User: The target is a response regulator receiver domain-containing protein from Oceanospirillales, with this sequence: MTHLLLIDDDQDLRTMLSMLLNRENYQVTQVSGVDAGLQTLIKHNDIQLVITDIMMPDKTGVEGIPEILKKRPNIKILAISGGGRTLDKGFSLQSARLVGAHALLEKPFSKEQLLSTIKKLLNT

The starting antibody Fv, numbered sequentially along its heavy chain (HC) and light chain (LC), is: VH: QVQLQQPGAELVKPGTSMKLSCKASGYTLDGFAPHWVKQRPGQGLEWIGMISGFLDMAKYNENFKSKATLTVDKSSSTAYMQFSSLTSEDSAVYYCVRRRKRSSSRGGYYDYWGQGTTLTVSS VL: DIVLTQSPASLAVSLGQRATISCRASESVIKNDKNYLHWYQQKPGQPPKLLIFRGTIRASGIPVRFSGSGSRTDFTLTINPVEADDVATYYCHQSVSPPHTFGSGTKLEIK

Folding the sequences together gives this model.
């Protein structure tokens, strides 16, 4: 089972995404913030992909991505944007790419968009 | 001023179906989905489920999977719970509730409760 | 499913005294160093009202005589001193994993 790390401070969304990904035979570890995600990466060497929200209150995904890549340089990173203000949303996605996200998804996204993006990342 | 507006009372016959509404006002639906909670007299509170409108998915308490269907209409900011085949055991107060999610240090609790709909299934 | 066992089911306390309400979870409600145990007060004819979230933090407008303590599986709501306005049913709630569950409630009365 491919092991994914999901970082998002929206607990309901984490629950729904984990349910979806579990149905597709992924193992999902959920955390609510970047620092817990970093500790999880230390504990679980088998995590192959990190899905992280960009807009989080304590430490943003843009701040978190470089720290993740410092610990795991070859890990794949899927950044997810929330429905923020249009100007801030565009800036956040661009910033996530610049700091090393391998793919970006903007909410709202479909199940198919999420799953196809994950499959692509895992095969590269 | 966040509000979740629910009808006050509904009286229905056994074996019918019906749809309860919960209209959100005073905030945007930028990721908040209402949860539903049942309260029978003297029996406390039961979580029914939650829904994500953009993933088109719901998570149910197993006890309610065959009883309730959750939907959301984002254009009207209204959540719905539809019952199948009502029985007297469905008589209860039904709350829609917002879960606070924007601050991970403060999240996980229900910060706004609707006033509840008192459903009476009269045999 | 995480079962929350509340005790006592009812409690009669004199004005000015301490009330202590227990909630025990069948498994830890701490996940990623975050506490997912919450307390609500429900007065007759009203929806529940948040008192304490994340085990220990008072909601806005809740007087300091309400306090929460505990960790992992064992939690306590303390009301000290009890006032007449505190006559209500109190519920603990876990939101660490679905199905989200509640304790069976503790009815507080003034003796």

Model: All structures and binding outcomes here are computed rather than measured.

User: What happens with HC R99D and LC Y36N/S95Q/P98S?

Model: Predicted affinity decreases sharply, and no reliable pose emerges. In the starting design, HC Arg99 in CDR-H3 hydrogen-bonds to target Gln11 and forms a salt bridge with target Asp12, so aspartate would probably turn attraction into repulsion. LC Ser95 reaches target Gln11 through a backbone hydrogen bond, while LC Tyr36 and Pro98 only graze the target. The four effects cannot be separated.

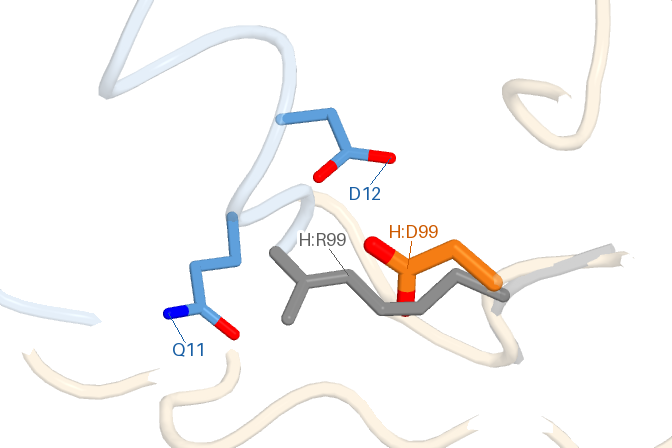
HC R99D laid onto the earlier pose by target Gln11 and Asp12, with the old side chain gray, the new one orange and target residues blue. Here and below, any dashes link polar atoms that lie close in one sampled model; some don't hold up in repeat predictions, and the text doesn't count them.

User: How does HC G31L/R102T compare with the start?

Model: It ranks far worse, with no dependable pose. HC Gly31 has no stable target contact, and HC Arg102 only brushes target Asp9 and Pro57, so contacts explain little. Losing glycine's flexibility, or a positive charge near acidic residues, may matter.

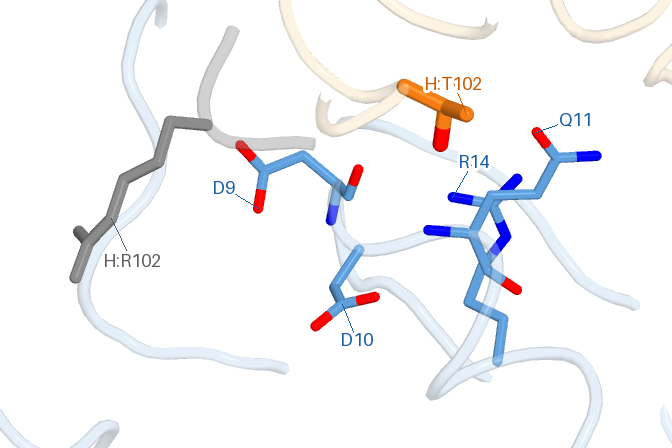
HC R102T laid onto the earlier pose, with target Asp9, Asp10, Gln11 and Arg14.

User: And HC G31Y/L55F/K59N/S104T?

Model: Predicted affinity decreases, and the pose is uncertain. In the start, HC Leu55 in CDR-H2 rests against target Leu17 and Phe109, and HC Lys59 lies along target Met16 and Met19. Phenylalanine might crowd the first site, and asparagine may be too short for the second. HC Gly31 and Ser104 make little or no contact.

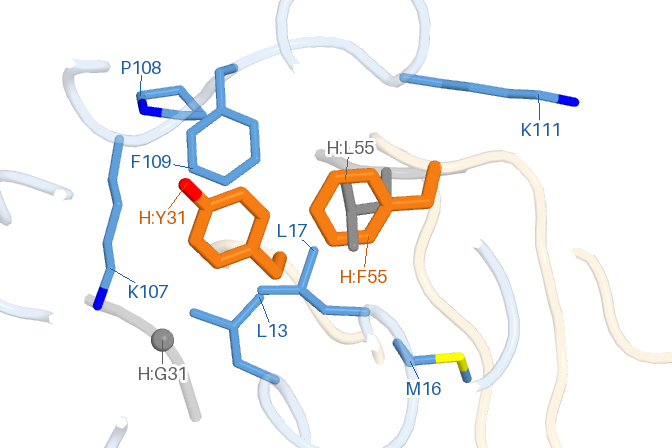
HC L55F and G31Y, with target residues including Leu13, Leu17 and Phe109.

User: What does LC N32D do alone?

Model: This design ranks better and becomes the current lead. LC Asn32 in CDR-L1 only skims target Ser32, whereas aspartate hydrogen-bonds to both its side chain and backbone and sits against target Ala36. The carboxylate is probably a better hydrogen-bond acceptor for this loop than the similarly sized amide.

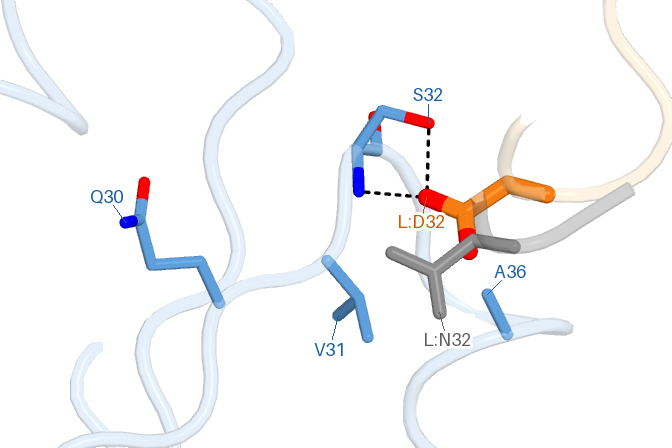
LC N32D with target Gln30, Val31, Ser32 and Ala36.

User: Suppose the current lead takes HC M57S and LC S95L.

Model: There is a large decrease in predicted affinity. HC Met57 covers target Met19, Leu20 and Lys111, but serine scarcely reaches target Met16, with which HC Lys59 also loses contact. LC Leu95 keeps the backbone hydrogen bond to target Gln11. Lost hydrophobic packing is the likelier cause, though the leucine may contribute.

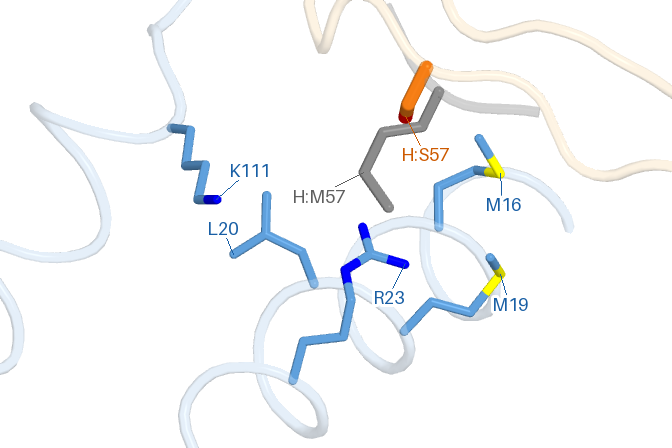
HC M57S with target Met16, Met19, Leu20, Arg23 and Lys111.

User: What about HC F54N/R99S?

Model: The pair ranks far worse, and its placement on the target is unreliable. It removes the HC Phe54 ring from target Leu13, Lys107, Pro108 and Phe109, along with the HC Arg99 links to target Gln11 and Asp12. Serine cannot make a salt bridge, but either replacement could be responsible.

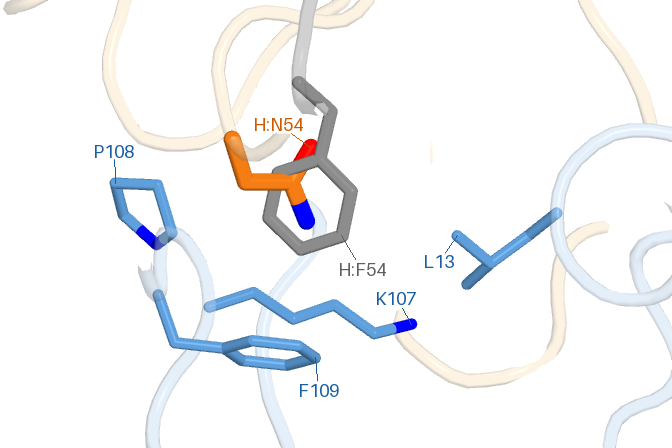
HC F54N with target Leu13, Lys107, Pro108 and Phe109.

User: How does HC F54G with LC S97H fare?

Model: Predicted affinity is essentially unchanged, so the current lead stays. HC Gly54 keeps only a faint contact with target Phe109, and LC His97 loses the serine's marginal one with target Gln11. LC Asp32 gains packing against target Val31. The ring therefore seems dispensable, which points toward losing HC Arg99 as the trouble in the previous design.

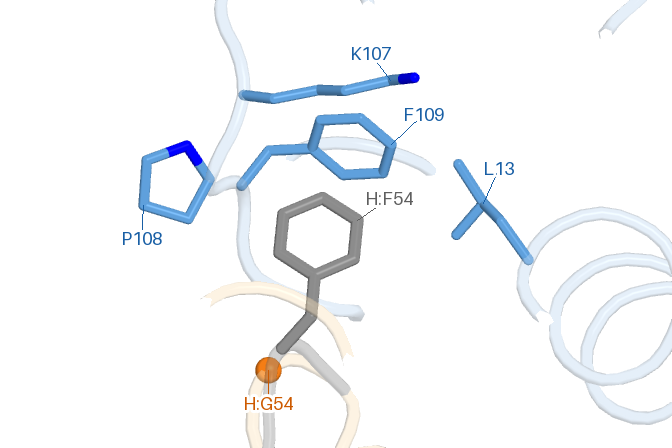
HC F54G with target Leu13, Lys107, Pro108 and Phe109.

User: What comes of HC M57L/S105G?

Model: It ranks about level and is not kept. HC Leu57 trades target Met19 for Met16 while retaining Leu20 and Lys111, so one hydrophobic side chain appears to stand in for another. HC position 105 has no lasting target contact as serine or glycine.

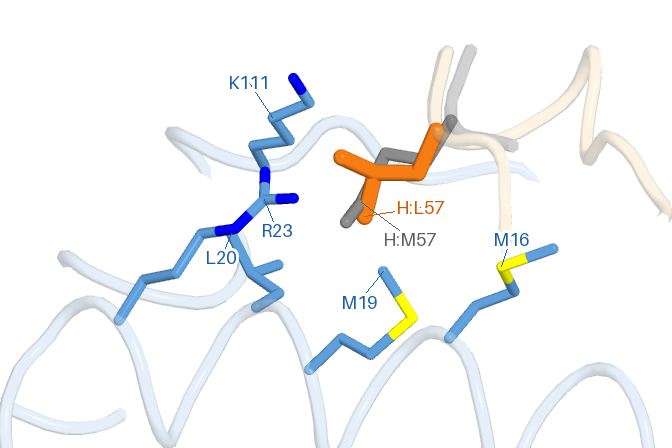
HC M57L with target Met16, Met19, Leu20, Arg23 and Lys111.

User: And HC F54W/K59Y/S105Y with LC D32M?

Model: This one ranks worse. LC Met32 still touches target Ala36 but loses both hydrogen bonds to target Ser32, a plausible cost. HC Tyr59 meets target Thr15 in place of Met16 and Met19, which may also hurt. HC Trp54 reaches the same residues as phenylalanine, and HC Tyr105 finds no steady partner.

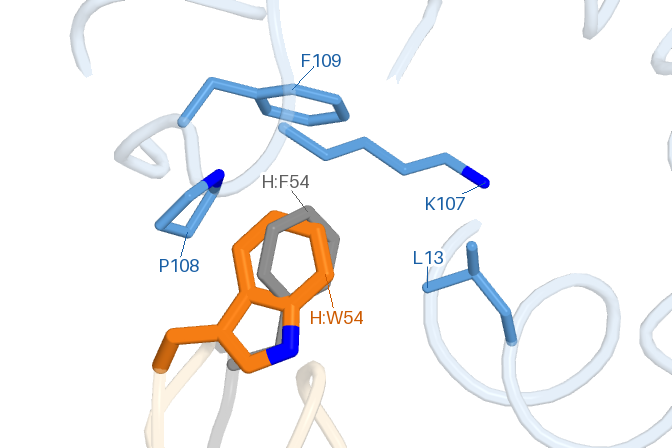
HC F54W with target Leu13, Lys107, Pro108 and Phe109.

User: What does HC M57L do by itself?

Model: Predicted affinity holds steady, and the current lead stands. Leucine again contacts target Met16, Leu20 and Lys111, supporting it as an even exchange for methionine. Elsewhere, HC Arg102 gains a salt bridge with target Asp53 but approaches the positive target Lys107, effects that may cancel.

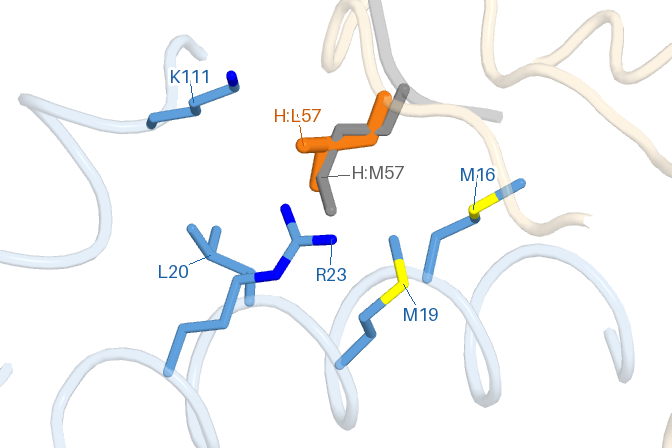
HC M57L beside target Met16, Met19, Leu20, Arg23 and Lys111.

User: What happens with HC F54S/M57L/R99K and LC K31F?

Model: Predicted affinity increases, and all four replacements enter the current lead. HC Ser54 exchanges ring packing for a hydrogen bond to the backbone of target Phe109. HC Lys99 preserves the salt bridge with target Asp12 while giving up Gln11, and HC Leu57 covers target Met16, Met19 and Leu20. LC Phe31 lies against target Arg14 and Ser32, where lysine only grazed Gln30. An aromatic ring may suit that arginine better than a like charge does. Since M57L alone is neutral, the gain probably involves the others, but none is isolated.

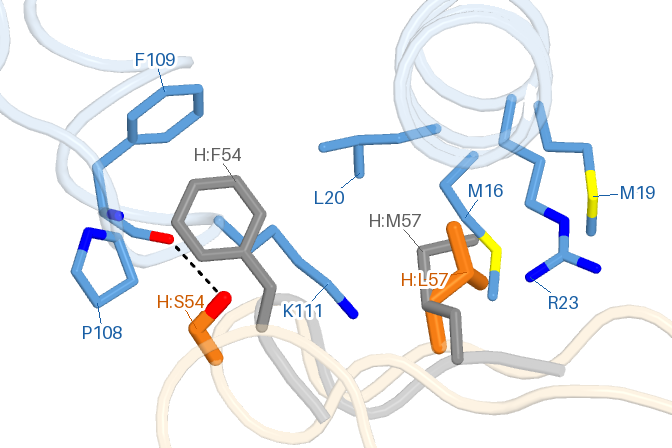
HC M57L and F54S, with target residues including Met16, Met19, Leu20 and Phe109.

User: How about HC S103K with LC D32L?

Model: The design ranks much worse. LC Leu32 still sits against target Ser32, but its side chain cannot form the aspartate's hydrogen bonds. HC position 103 has no stable contact before or after, and HC Lys59 loses target Met16. Both designs with a hydrophobic LC residue 32 fall back, suggesting that those bonds matter, though both carry other replacements.

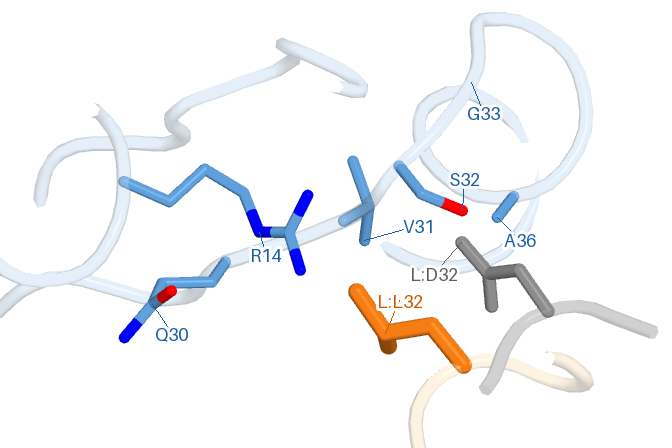
LC D32L with target residues including Val31, Ser32 and Ala36.

User: What is the effect of HC D30P with LC S95N?

Model: An increase in predicted affinity makes this the current lead. Local contacts do not explain it: HC Pro30 touches target Pro108 less than aspartate does, and LC position 95 just brushes target Gln11 either way. Elsewhere, LC Lys34 and Arg54 gain hydrogen bonds to the backbones of target Ser32 and Asp9, respectively, while HC Phe32 leaves target Asp12 and Leu13. The binder may settle differently, perhaps because proline stiffens CDR-H1.

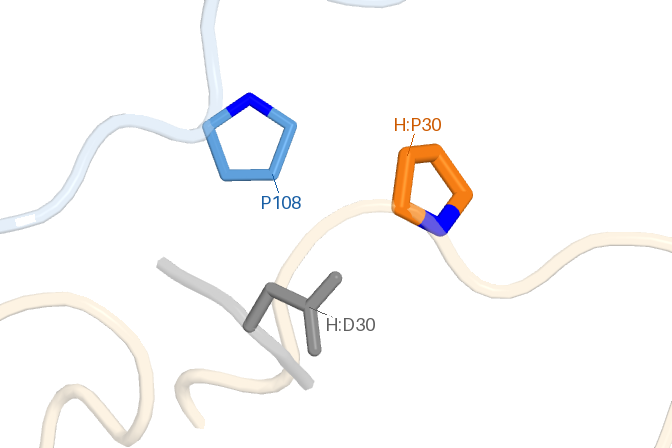
HC D30P by target Pro108, with the old binder laid onto the new pose.

User: And HC S54L with LC R54H/V96W/H100T?

Model: Predicted affinity decreases steeply, with no trustworthy pose. Two residues that hydrogen-bond to the target backbone are replaced: HC Ser54 at Phe109 and LC Arg54 at Asp9. LC Val96 and His100 only skirt target Gln11, where tryptophan might be too bulky. HC position 54 accommodates both glycine and phenylalanine earlier, so its lost bond alone seems an unlikely explanation.

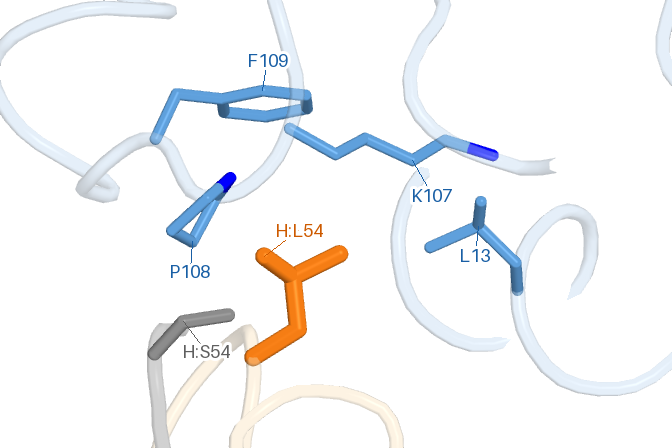
HC S54L with target Leu13, Lys107, Pro108 and Phe109.

User: What does HC F32Y do?

Model: The ranking barely moves, so it is not kept. HC Phe32 has no steady target contact in the current lead, and tyrosine only grazes target Gly83, while LC Lys34 loses its packing against target Ser32. The added hydroxyl appears to find no useful partner.

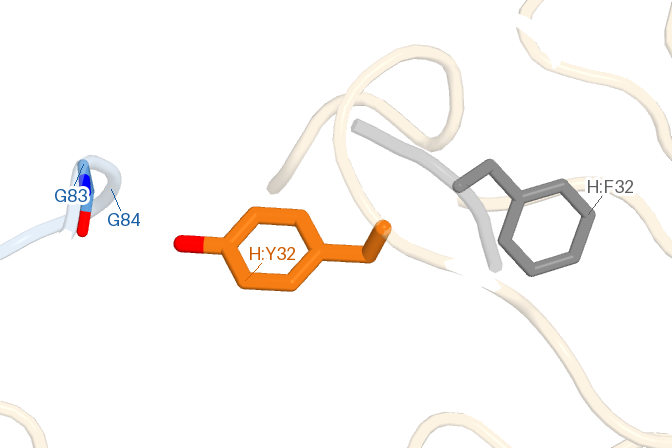
HC F32Y with target Gly83 and Gly84.

User: Which design is best overall, and what does this target want from a binder?

Model: The best carries HC D30P/F54S/M57L/R99K and LC K31F/N32D/S95N. It ranks far better than the start and has a confidently predicted interface. Its sequence is: VH: QVQLQQPGAELVKPGTSMKLSCKASGYTLPGFAPHWVKQRPGQGLEWIGMISGSLDLAKYNENFKSKATLTVDKSSSTAYMQFSSLTSEDSAVYYCVRKRKRSSSRGGYYDYWGQGTTLTVSS VL: DIVLTQSPASLAVSLGQRATISCRASESVIFDDKNYLHWYQQKPGQPPKLLIFRGTIRASGIPVRFSGSGSRTDFTLTINPVEADDVATYYCHQNVSPPHTFGSGTKLEIK

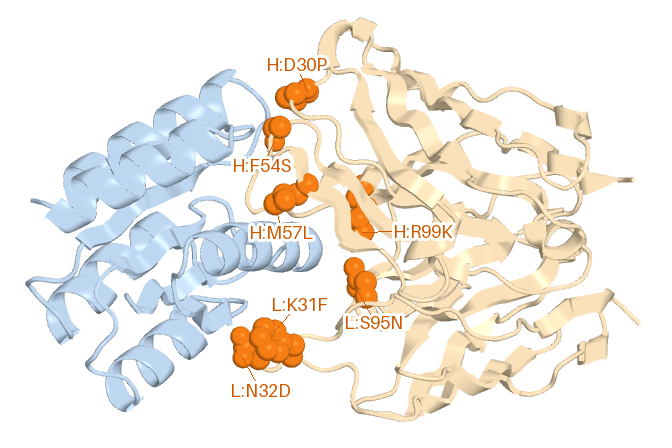
The final complex, with the target pale blue, the binder pale orange and side chains that differ from the start as orange spheres.

The predictions favor a hydrogen-bond acceptor at LC 32, where aspartate engages target Ser32 and is the only replacement shown to help alone. Nearby, LC Phe31 and Tyr36 meet target Arg14, LC Lys34 pairs with target Asp58, and LC Arg54 bonds to the backbone of target Asp9.

They also favor hydrophobic side chains at HC 50, 55 and 57, covering target Met16, Leu17, Leu20 and Phe109, with methionine or leucine serving at 57 and HC Lys59 lying along target Met19. HC 54 needs no ring, and serine there reaches the target backbone.

The target's acidic residues appear to want donors and positive charge: HC His35 bonds to Asp12, and HC Lys101 pairs with Asp9 and Asp53. Arginine or lysine is favored at HC 99, although its salt bridge is not among the final model's contacts.

The things to avoid, all inferred from combined replacements, are a hydrophobic residue at LC 32, a small polar one at HC 57, loss of the positive charge at HC 99, and possibly bulk at HC 31.